Fitting an antibody Fv to a helical face of FliT

The flagellar protein FliT from Bacillaceae presents a helical face on which hydrophobic side chains lie among acidic and basic ones. An antibody must cover the greasy patches while leaving each nearby charge either a partner or access to water.

Target sequence: MSTLDSLFMVTEELLDLLSLPIEKEKREEAIERINSLLDSRDNLIADIKPPYTEKEKQLGAEIVRMNKIIDAKLAEIKLEIQTDLALVKKGKTISKKYTNPYQVGPADGMFFDKRK

Starting Fv: VH: QVQLVQSGAEVKKPGSSVKVSCKASGGLSGDDIISWVRQAPGQGLEYLGEVILVIDETNYNKKFKGRVTITADKSTSTAYMELSSLRSEDTAVYYCARGGIGLFGGLNALEYWGQGTMVTVSS VL: DVVMTQSPLSLPVTLGQPASISCRSSQSPSEIETKASINWFQQRPGQSPRRLIYKLSNRASGVPDRFSGSGSGTDFTLKISRVEAEDVGVYYCMQSLFGQRTFGQGTKLEIK

Predicted structure:
């Protein structure tokens, strides 16, 4: 299995995870899984080098298309989390753990905002 | 269940354009992918293209050389396919089909189909 | 461009007997790409197409377990273990990798 095949698999798994609603009670677990998949992708991307075959270019184009969708879904989740944290903070004390649980993933430096 | 309801049959002259609508009765969401497929009389299925709503991007079958334009309007829950520079060989039933995002390889693409719209191109 | 070639194009079958439809891709994708890309559709007379199989071997919702998909390399197969009267129609394979969705020519299944 090539590095590009592995990247395709991990990218597809990430997309599948993001296609399902994330319950608030399970949000921390989902975010940990999302970050784990993003880390795996970073490691695989680092090993991908030109030149590429025509099949590799086609597979890469599909991965780029999936990445656009993933980025849009991650932005939606980030906004939802920011909105929920703002509502809780406005009306109630927010625990330190809840406001700083996550680091930004590989390609998106601001995925899970530290400023909460 | 979600239904896709397409506009009625069209008769067109060569060189003109046709725009077929596809209304999703349960609404369109950002997770939807709306695809268009045609079937000439007695022939098989041919993919035209799709729109991916969450990123507002389209993908087209290169065979049509830019003659196809696919759009969607979330406020009216309606997708559209416009085919320009019509030829007699464009005579076909045109289907819209709905799928969800997330699964590469069409896992959720083309899951629910509209009833089809007959487009006849004749002098 | 990927070409999907089906055989047979016409398939008369005795009611209650098995049926098998082949689909061949002009390109040999990896096993992972194959699983991701291969779909089967059924079009009954006078109706819109209906998805039967996705990701090579997964049945769509509401599809009876007498339908199964399999394959590897460039060769894919749809099987119906026991043909019923409502199975009459045209069956299409579709590949959806390489930036395009490409259907086979269709196989017309008839009851003899």
């Amino acid at each position: 299995m090539s590095t590009l095949d592995s990247l395709f698999m991990v990218t597809e798994e990430l997309l599948d995870l993001l296609s399902l609603p994330i319950e608030k009670e399970k949000r921390e677990e989902a975010i940990e899984r999302i970050n784990s998949l993003l880390d795996s992708r970073d490691n695989l991307i680092a090993d991908i080098k030109p030149p590429y075959t025509e099949k590799e270019k086609q597979l890469g184009a599909e991965i780029v298309r999936m990445n656009k969708i993933i980025d849009a879904k991650l932005a939606e989740i980030k906004l939802e989390i920011q909105t929920d944290l703002a509502l809780v903070k406005k009306g109630k004390t927010i625990s330190k753990k809840y406001t700083n649980p996550y680091q930004v993933g590989p390609a998106d430096g601001m995925f899970f905002d530290k400023r909460k | 269940q979600v239904q896709l309801v397409q506009s009625g049959a069209e008769v067109k002259k060569p060189g003109s354009s046709v725009k077929v609508s596809c209304k999703a009765s349960g609404g369109l969401s950002g997770d939807d992918i709306i695809s268009w497929v045609r079937q000439a009389p007695g022939q098989g299925l041919e993919y035209l293209g799709e729109v991916i709503l969450v990123i507002d991007e389209t993908n087209y079958n290169k065979k049509f050389k830019g003659r196809v334009t696919i759009t969607a309007d979330k406020s009216t829950s309606t997708a559209y396919m416009e085919l320009s520079s019509l030829r007699s060989e464009d005579t076909a039933v045109y289907y819209c089909a709905r799928g969800g995002i997330g699964l590469f390889g069409g896992l959720n693409a083309l899951e629910y189909w509209g009833q089809g719209t007959m487009v006849t191109v004749s002098s | 461009d990927v070409v999907m070639t089906q055989s047979p194009l016409s398939l008369p079958v005795t009611l209650g007997q098995p049926a098998s439809i082949s689909c061949r891709s002009s390109q040999s994708p990896s096993e992972i790409e194959t699983k991701a890309s291969i779909n089967w559709f059924q079009q009954r007379p006078g109706q819109s197409p209906r998805r039967l199989i996705y990701k090579l071997s997964n049945r769509a919702s509401g599809v009876p377990d007498r339908f199964s998909g399999s394959g590897s390399g460039t060769d894919f197969t749809l099987k119906i273990s026991r043909v019923e009267a409502e199975d009459v129609g045209v069956y299409y394979c579709m590949q959806s990798l390489f930036g395009q969705r490409t259907f086979g020519q269709g196989t017309k299944l008839e009851i003899k």

All structures and binding effects here are computed rather than measured, and may be mistaken. Residues are numbered sequentially along each chain. Each step edits the parent, meaning the best design so far.

In the starting model, VH Ile52, Val54, Ile55 and Ile101 gather around FliT Ile69, while VH Phe104, VL Ile32 and VL Ala36 meet FliT Phe8. VH Asp31, Glu50 and Glu57 form salt bridges with FliT Lys73, Arg65 and Lys68, respectively.

The first step, VH G102K, puts a long, positive side chain on a CDR-H3 glycine that grazes FliT Glu12, Leu15, Asp16 and Ser19. Predicted binding deteriorates versus the parent, so the edit is dropped. No reliable pose emerges. Despite the acids nearby, there may be too little room for lysine.

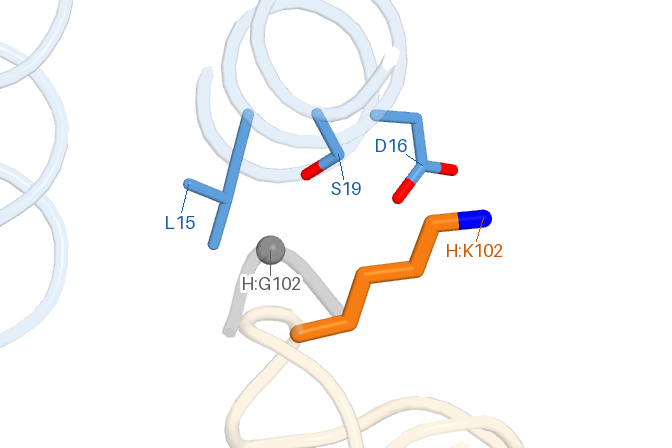
VH G102K, with the old residue in gray, the new one in orange, and FliT Leu15, Asp16 and Ser19 in blue. Dashes in these pictures mark polar contacts in a single prediction; a bond that most other predictions lack is treated as absent in the text.

VH G102V tries a short, branched hydrophobe at the same lightly contacting glycine. The edit presumably makes the binder inferior to the parent, and is set aside. The binding geometry is uncertain, but even valine may crowd the helix or restrict the loop's backbone.

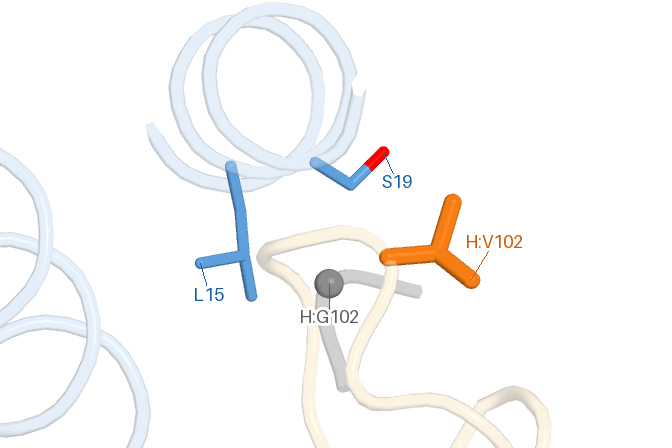
VH G102V laid onto the parent's pose, near FliT Leu15 and Ser19.

VH I55W enlarges a CDR-H2 residue that rests on FliT Lys68 and Ile69. Benchmarked against the parent, the variant ranks lower for predicted binding, so isoleucine stays. The model cannot place the variant confidently; the broad indole plausibly overfills the space.

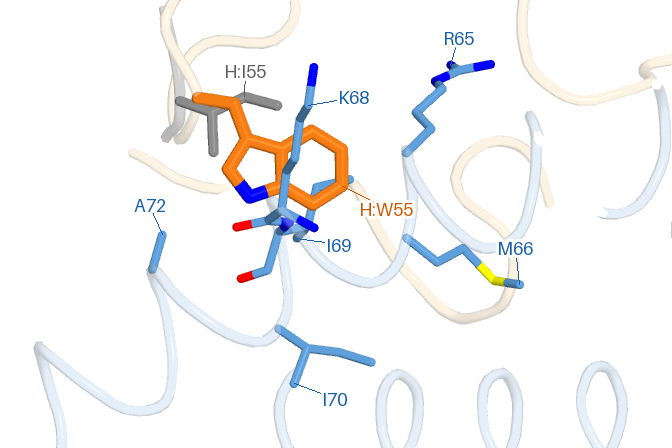
VH I55W laid onto the parent's pose, among FliT residues including Arg65, Lys68, Ile69 and Ala72.

VH I101E brings an acid to a CDR-H3 position that lies against FliT Ile69 and Lys73. This binder should bind less avidly than the parent and is not kept. Its contacts are unresolved, but any attraction to the lysine probably fails to repay the loss of hydrophobic packing.

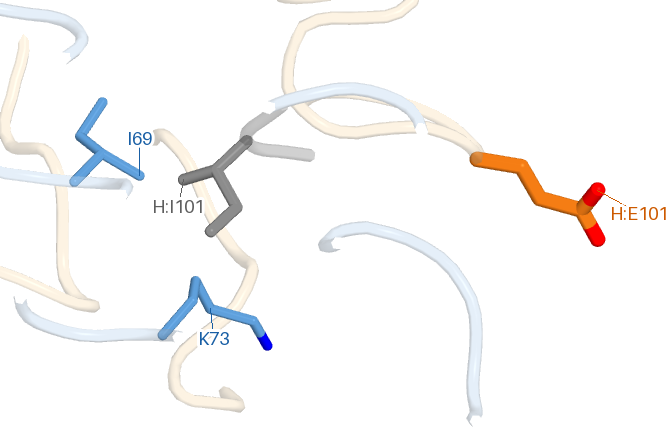
VH I101E laid onto the parent's pose, beside FliT Ile69 and Lys73.

VH G102F offers an aromatic ring in place of the glycine that brushes FliT Leu15 and its neighbors. Modelled binding weakens, and the parent stands. No dependable pose shows the ring using that leucine, and crowding is again a possible cause.

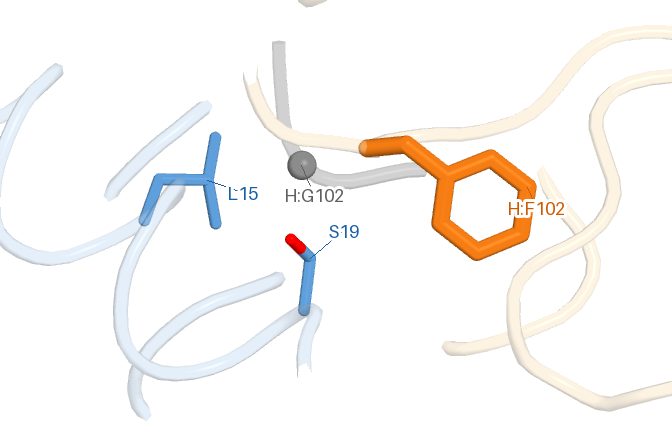
VH G102F laid onto the parent's pose, near FliT Leu15 and Ser19.

VH E57D shortens the CDR-H2 acid that both leans on FliT Lys68 and pairs with its charge. The resulting binder is predicted to be inferior, so glutamate remains. The pose is uncertain, but since the charge is unchanged, reach may be what matters.

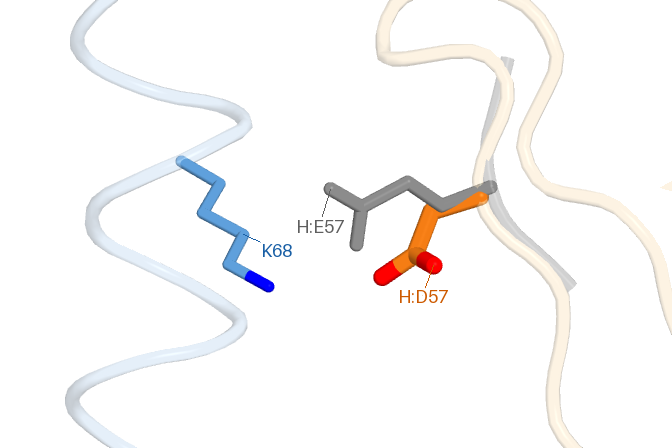
VH E57D beside FliT Lys68.

VH G102Y places a hydroxyl-bearing ring where glycine skims FliT Asp16 and Ser19. The variant ranks below the parent in computed binding and is discarded, again without a trustworthy pose. Charged, branched and aromatic replacements all lose here, suggesting a need for glycine's small size or backbone freedom.

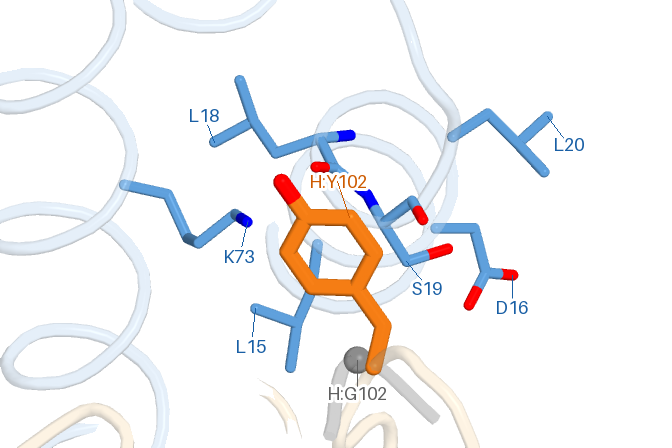
VH G102Y laid onto the parent's pose, among FliT residues including Leu15, Asp16, Ser19 and Lys73.

VL F98Q exchanges a CDR-L3 ring lying against FliT Gln58 for a polar amide. This binder is expected to bind more avidly and becomes the parent. VL Gln98 hydrogen-bonds to the backbone of FliT Gln58, and its own backbone bonds to FliT Glu62, replacing a bond from VL Gly99. An amide probably suits this polar spot better, though the wider interface also shifts. VH Val54 gains contact with FliT Lys73, the VH Leu103 backbone bonds to FliT Asp16, VL Ile32 trades FliT Met1 for Leu59, and VH Phe104 leaves FliT Met66.

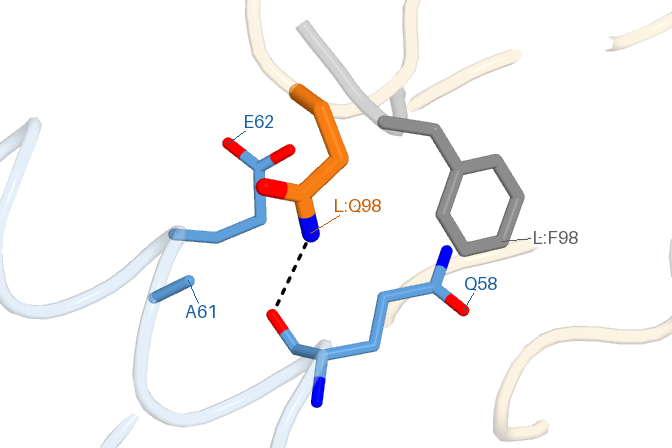
VL F98Q near FliT Gln58, Ala61 and Glu62, with the old binder laid onto the new pose.

VH G30N adds an amide at a CDR-H1 position with no consistent target contact. Predicted binding improves, and the edit carries forward. VH Asn30 hydrogen-bonds to FliT Glu76, which likely helps by extending the interface along the helix. Elsewhere, VH Phe104 settles against FliT Phe8 and Glu62, while VH Leu103 loses its bond to FliT Asp16.

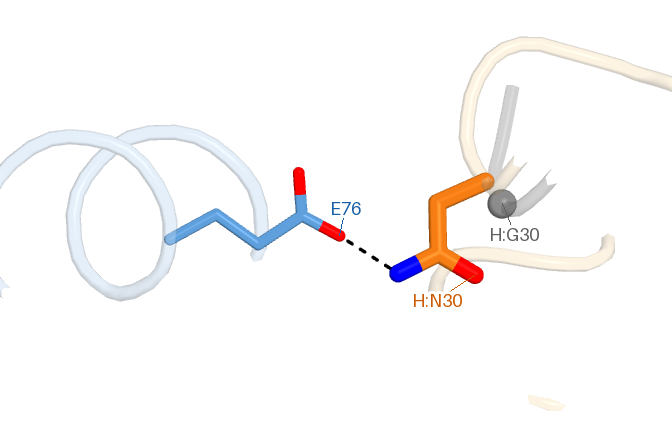
VH G30N beside FliT Glu76.

VL E33L replaces a CDR-L1 acid that touches FliT Gln58 and Glu62, close to the latter's negative charge. The edit presumably makes the binder superior to the parent, and is retained. Leucine keeps both contacts and adds FliT Phe8 and Leu59. Relief of repulsion and extra hydrophobic packing may both contribute.

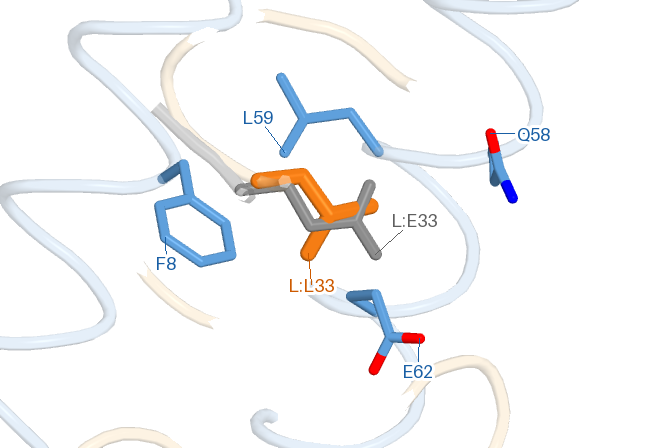
VL E33L among FliT Phe8, Gln58, Leu59 and Glu62.

VH E50K reverses the charge of a CDR-H2 residue now in only marginal contact with FliT Arg65. Against the parent, the variant ranks far lower for predicted binding and is rejected. No convincing pose is found. Repulsion from the arginine is plausible, because charges interact even without close packing.

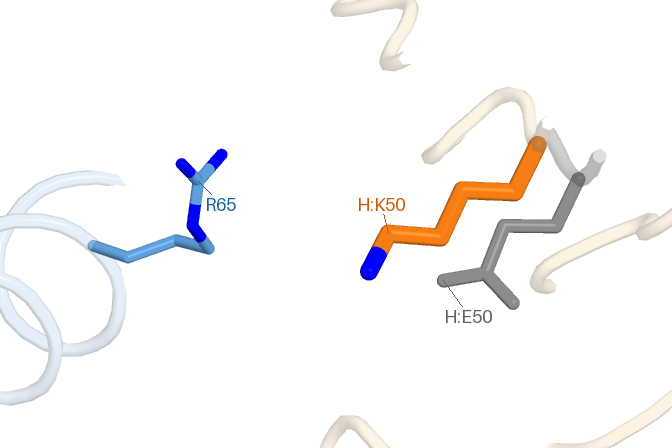
VH E50K near FliT Arg65.

VH F104L substitutes a smaller hydrophobe for the CDR-H3 ring resting on FliT Phe8. This binder is expected to bind about as avidly as the parent, which stays unchanged. Leucine makes only a glancing contact with FliT Asp16, so the contacts do not explain the tie.

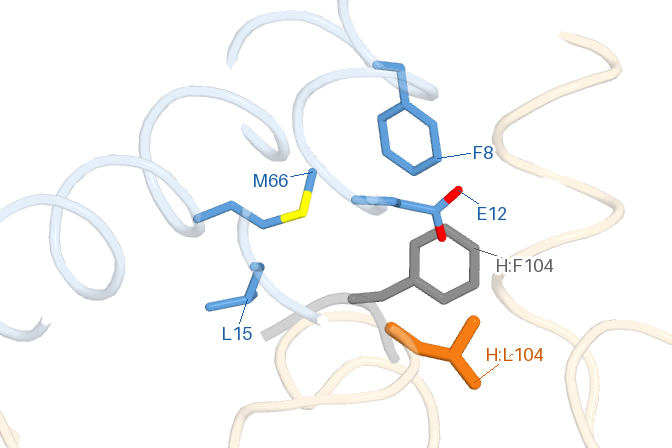
VH F104L with FliT Phe8, Glu12, Leu15 and Met66.

VH I101D puts a short acid where isoleucine now meets FliT Ser19, Ile69 and Lys73. Computed binding deteriorates, and the edit is dropped. Aspartate retains only the serine contact. Together with the glutamate result, this suggests that nonpolar bulk serves the position better than negative charge.

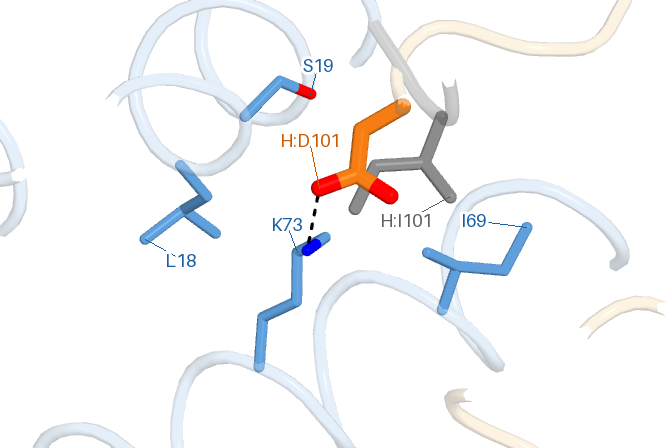
VH I101D with FliT Leu18, Ser19, Ile69 and Lys73.

VL I32P introduces proline at a CDR-L1 position nestled against FliT Asp5, Phe8, Met9 and Leu59. The binder is predicted to be far inferior to the parent, so isoleucine stays. The pose is unresolved; proline may both remove packing surface and distort the loop that carries VL Leu33.

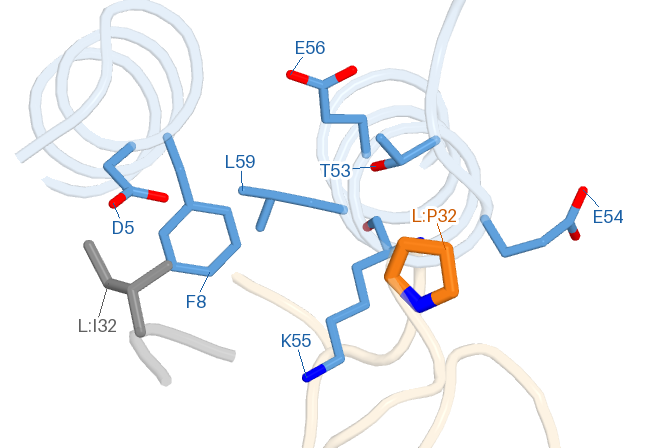
VL I32P laid onto the parent's pose, near FliT residues including Asp5, Phe8, Lys55 and Leu59.

VH L103G removes the side chain of a CDR-H3 residue whose backbone, in the current parent, again hydrogen-bonds to FliT Asp16. The variant ranks higher for predicted binding and becomes the parent. Glycine makes the same bond, so contacts alone do not account for the gain. Perhaps the loop adopts its bound shape with less strain.

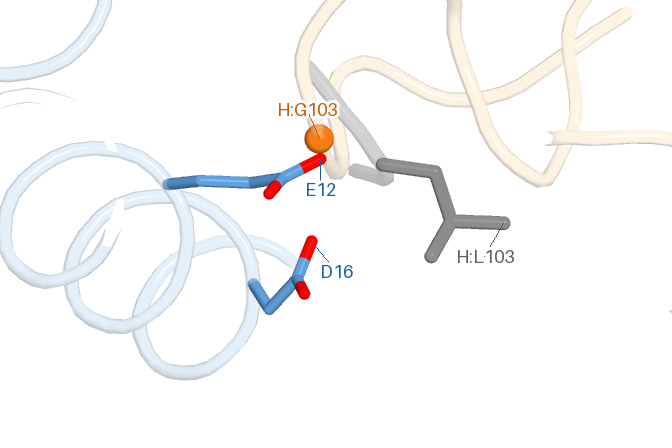
VH L103G near FliT Glu12 and Asp16.

The best design of the series carries VH G30N + L103G and VL E33L + F98Q. It ranks far above the start for predicted binding, and its interface is modelled with confidence.

Final Fv: VH: QVQLVQSGAEVKKPGSSVKVSCKASGGLSNDDIISWVRQAPGQGLEYLGEVILVIDETNYNKKFKGRVTITADKSTSTAYMELSSLRSEDTAVYYCARGGIGGFGGLNALEYWGQGTMVTVSS VL: DVVMTQSPLSLPVTLGQPASISCRSSQSPSEILTKASINWFQQRPGQSPRRLIYKLSNRASGVPDRFSGSGSGTDFTLKISRVEAEDVGVYYCMQSLQGQRTFGQGTKLEIK

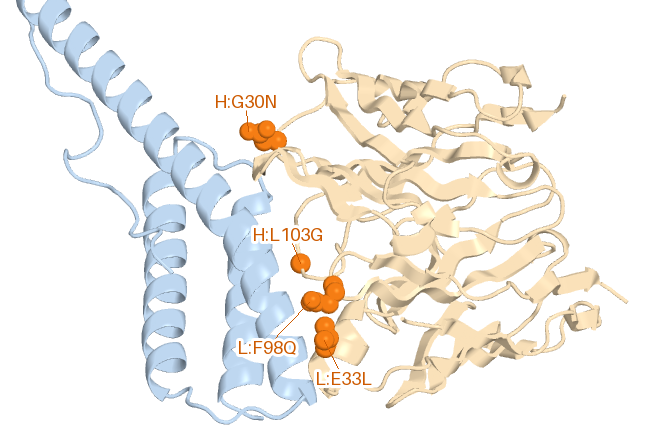
The final complex, with FliT in pale blue, the Fv in pale orange, and side chains that differ from the start as orange spheres.

The predictions favor a binder that covers two hydrophobic patches on FliT. Aliphatic side chains at VH 52, 55 and 101 surround FliT Ile69, while VL Ile32 and Leu33 cover FliT Phe8 and Leu59. VH 104 accepts phenylalanine or leucine about equally.

Around these patches, the favored design matches polar groups: VH Asp31 and Glu57 pair with FliT Lys73 and Lys68, VH Asn30 bonds to FliT Glu76, and VL Gln98 offers its backbone to FliT Glu62. In CDR-H3, glycine is preferred at VH 102 and 103, and the backbones of VH 103 and 104 bond to FliT Asp16 and Glu12.

The predictions disfavor added bulk at VH 55 or 102, acids at VH 101 or VL 33, and a shorter acid at VH 57. They weigh most heavily against lysine at VH 50 and proline at VL 32.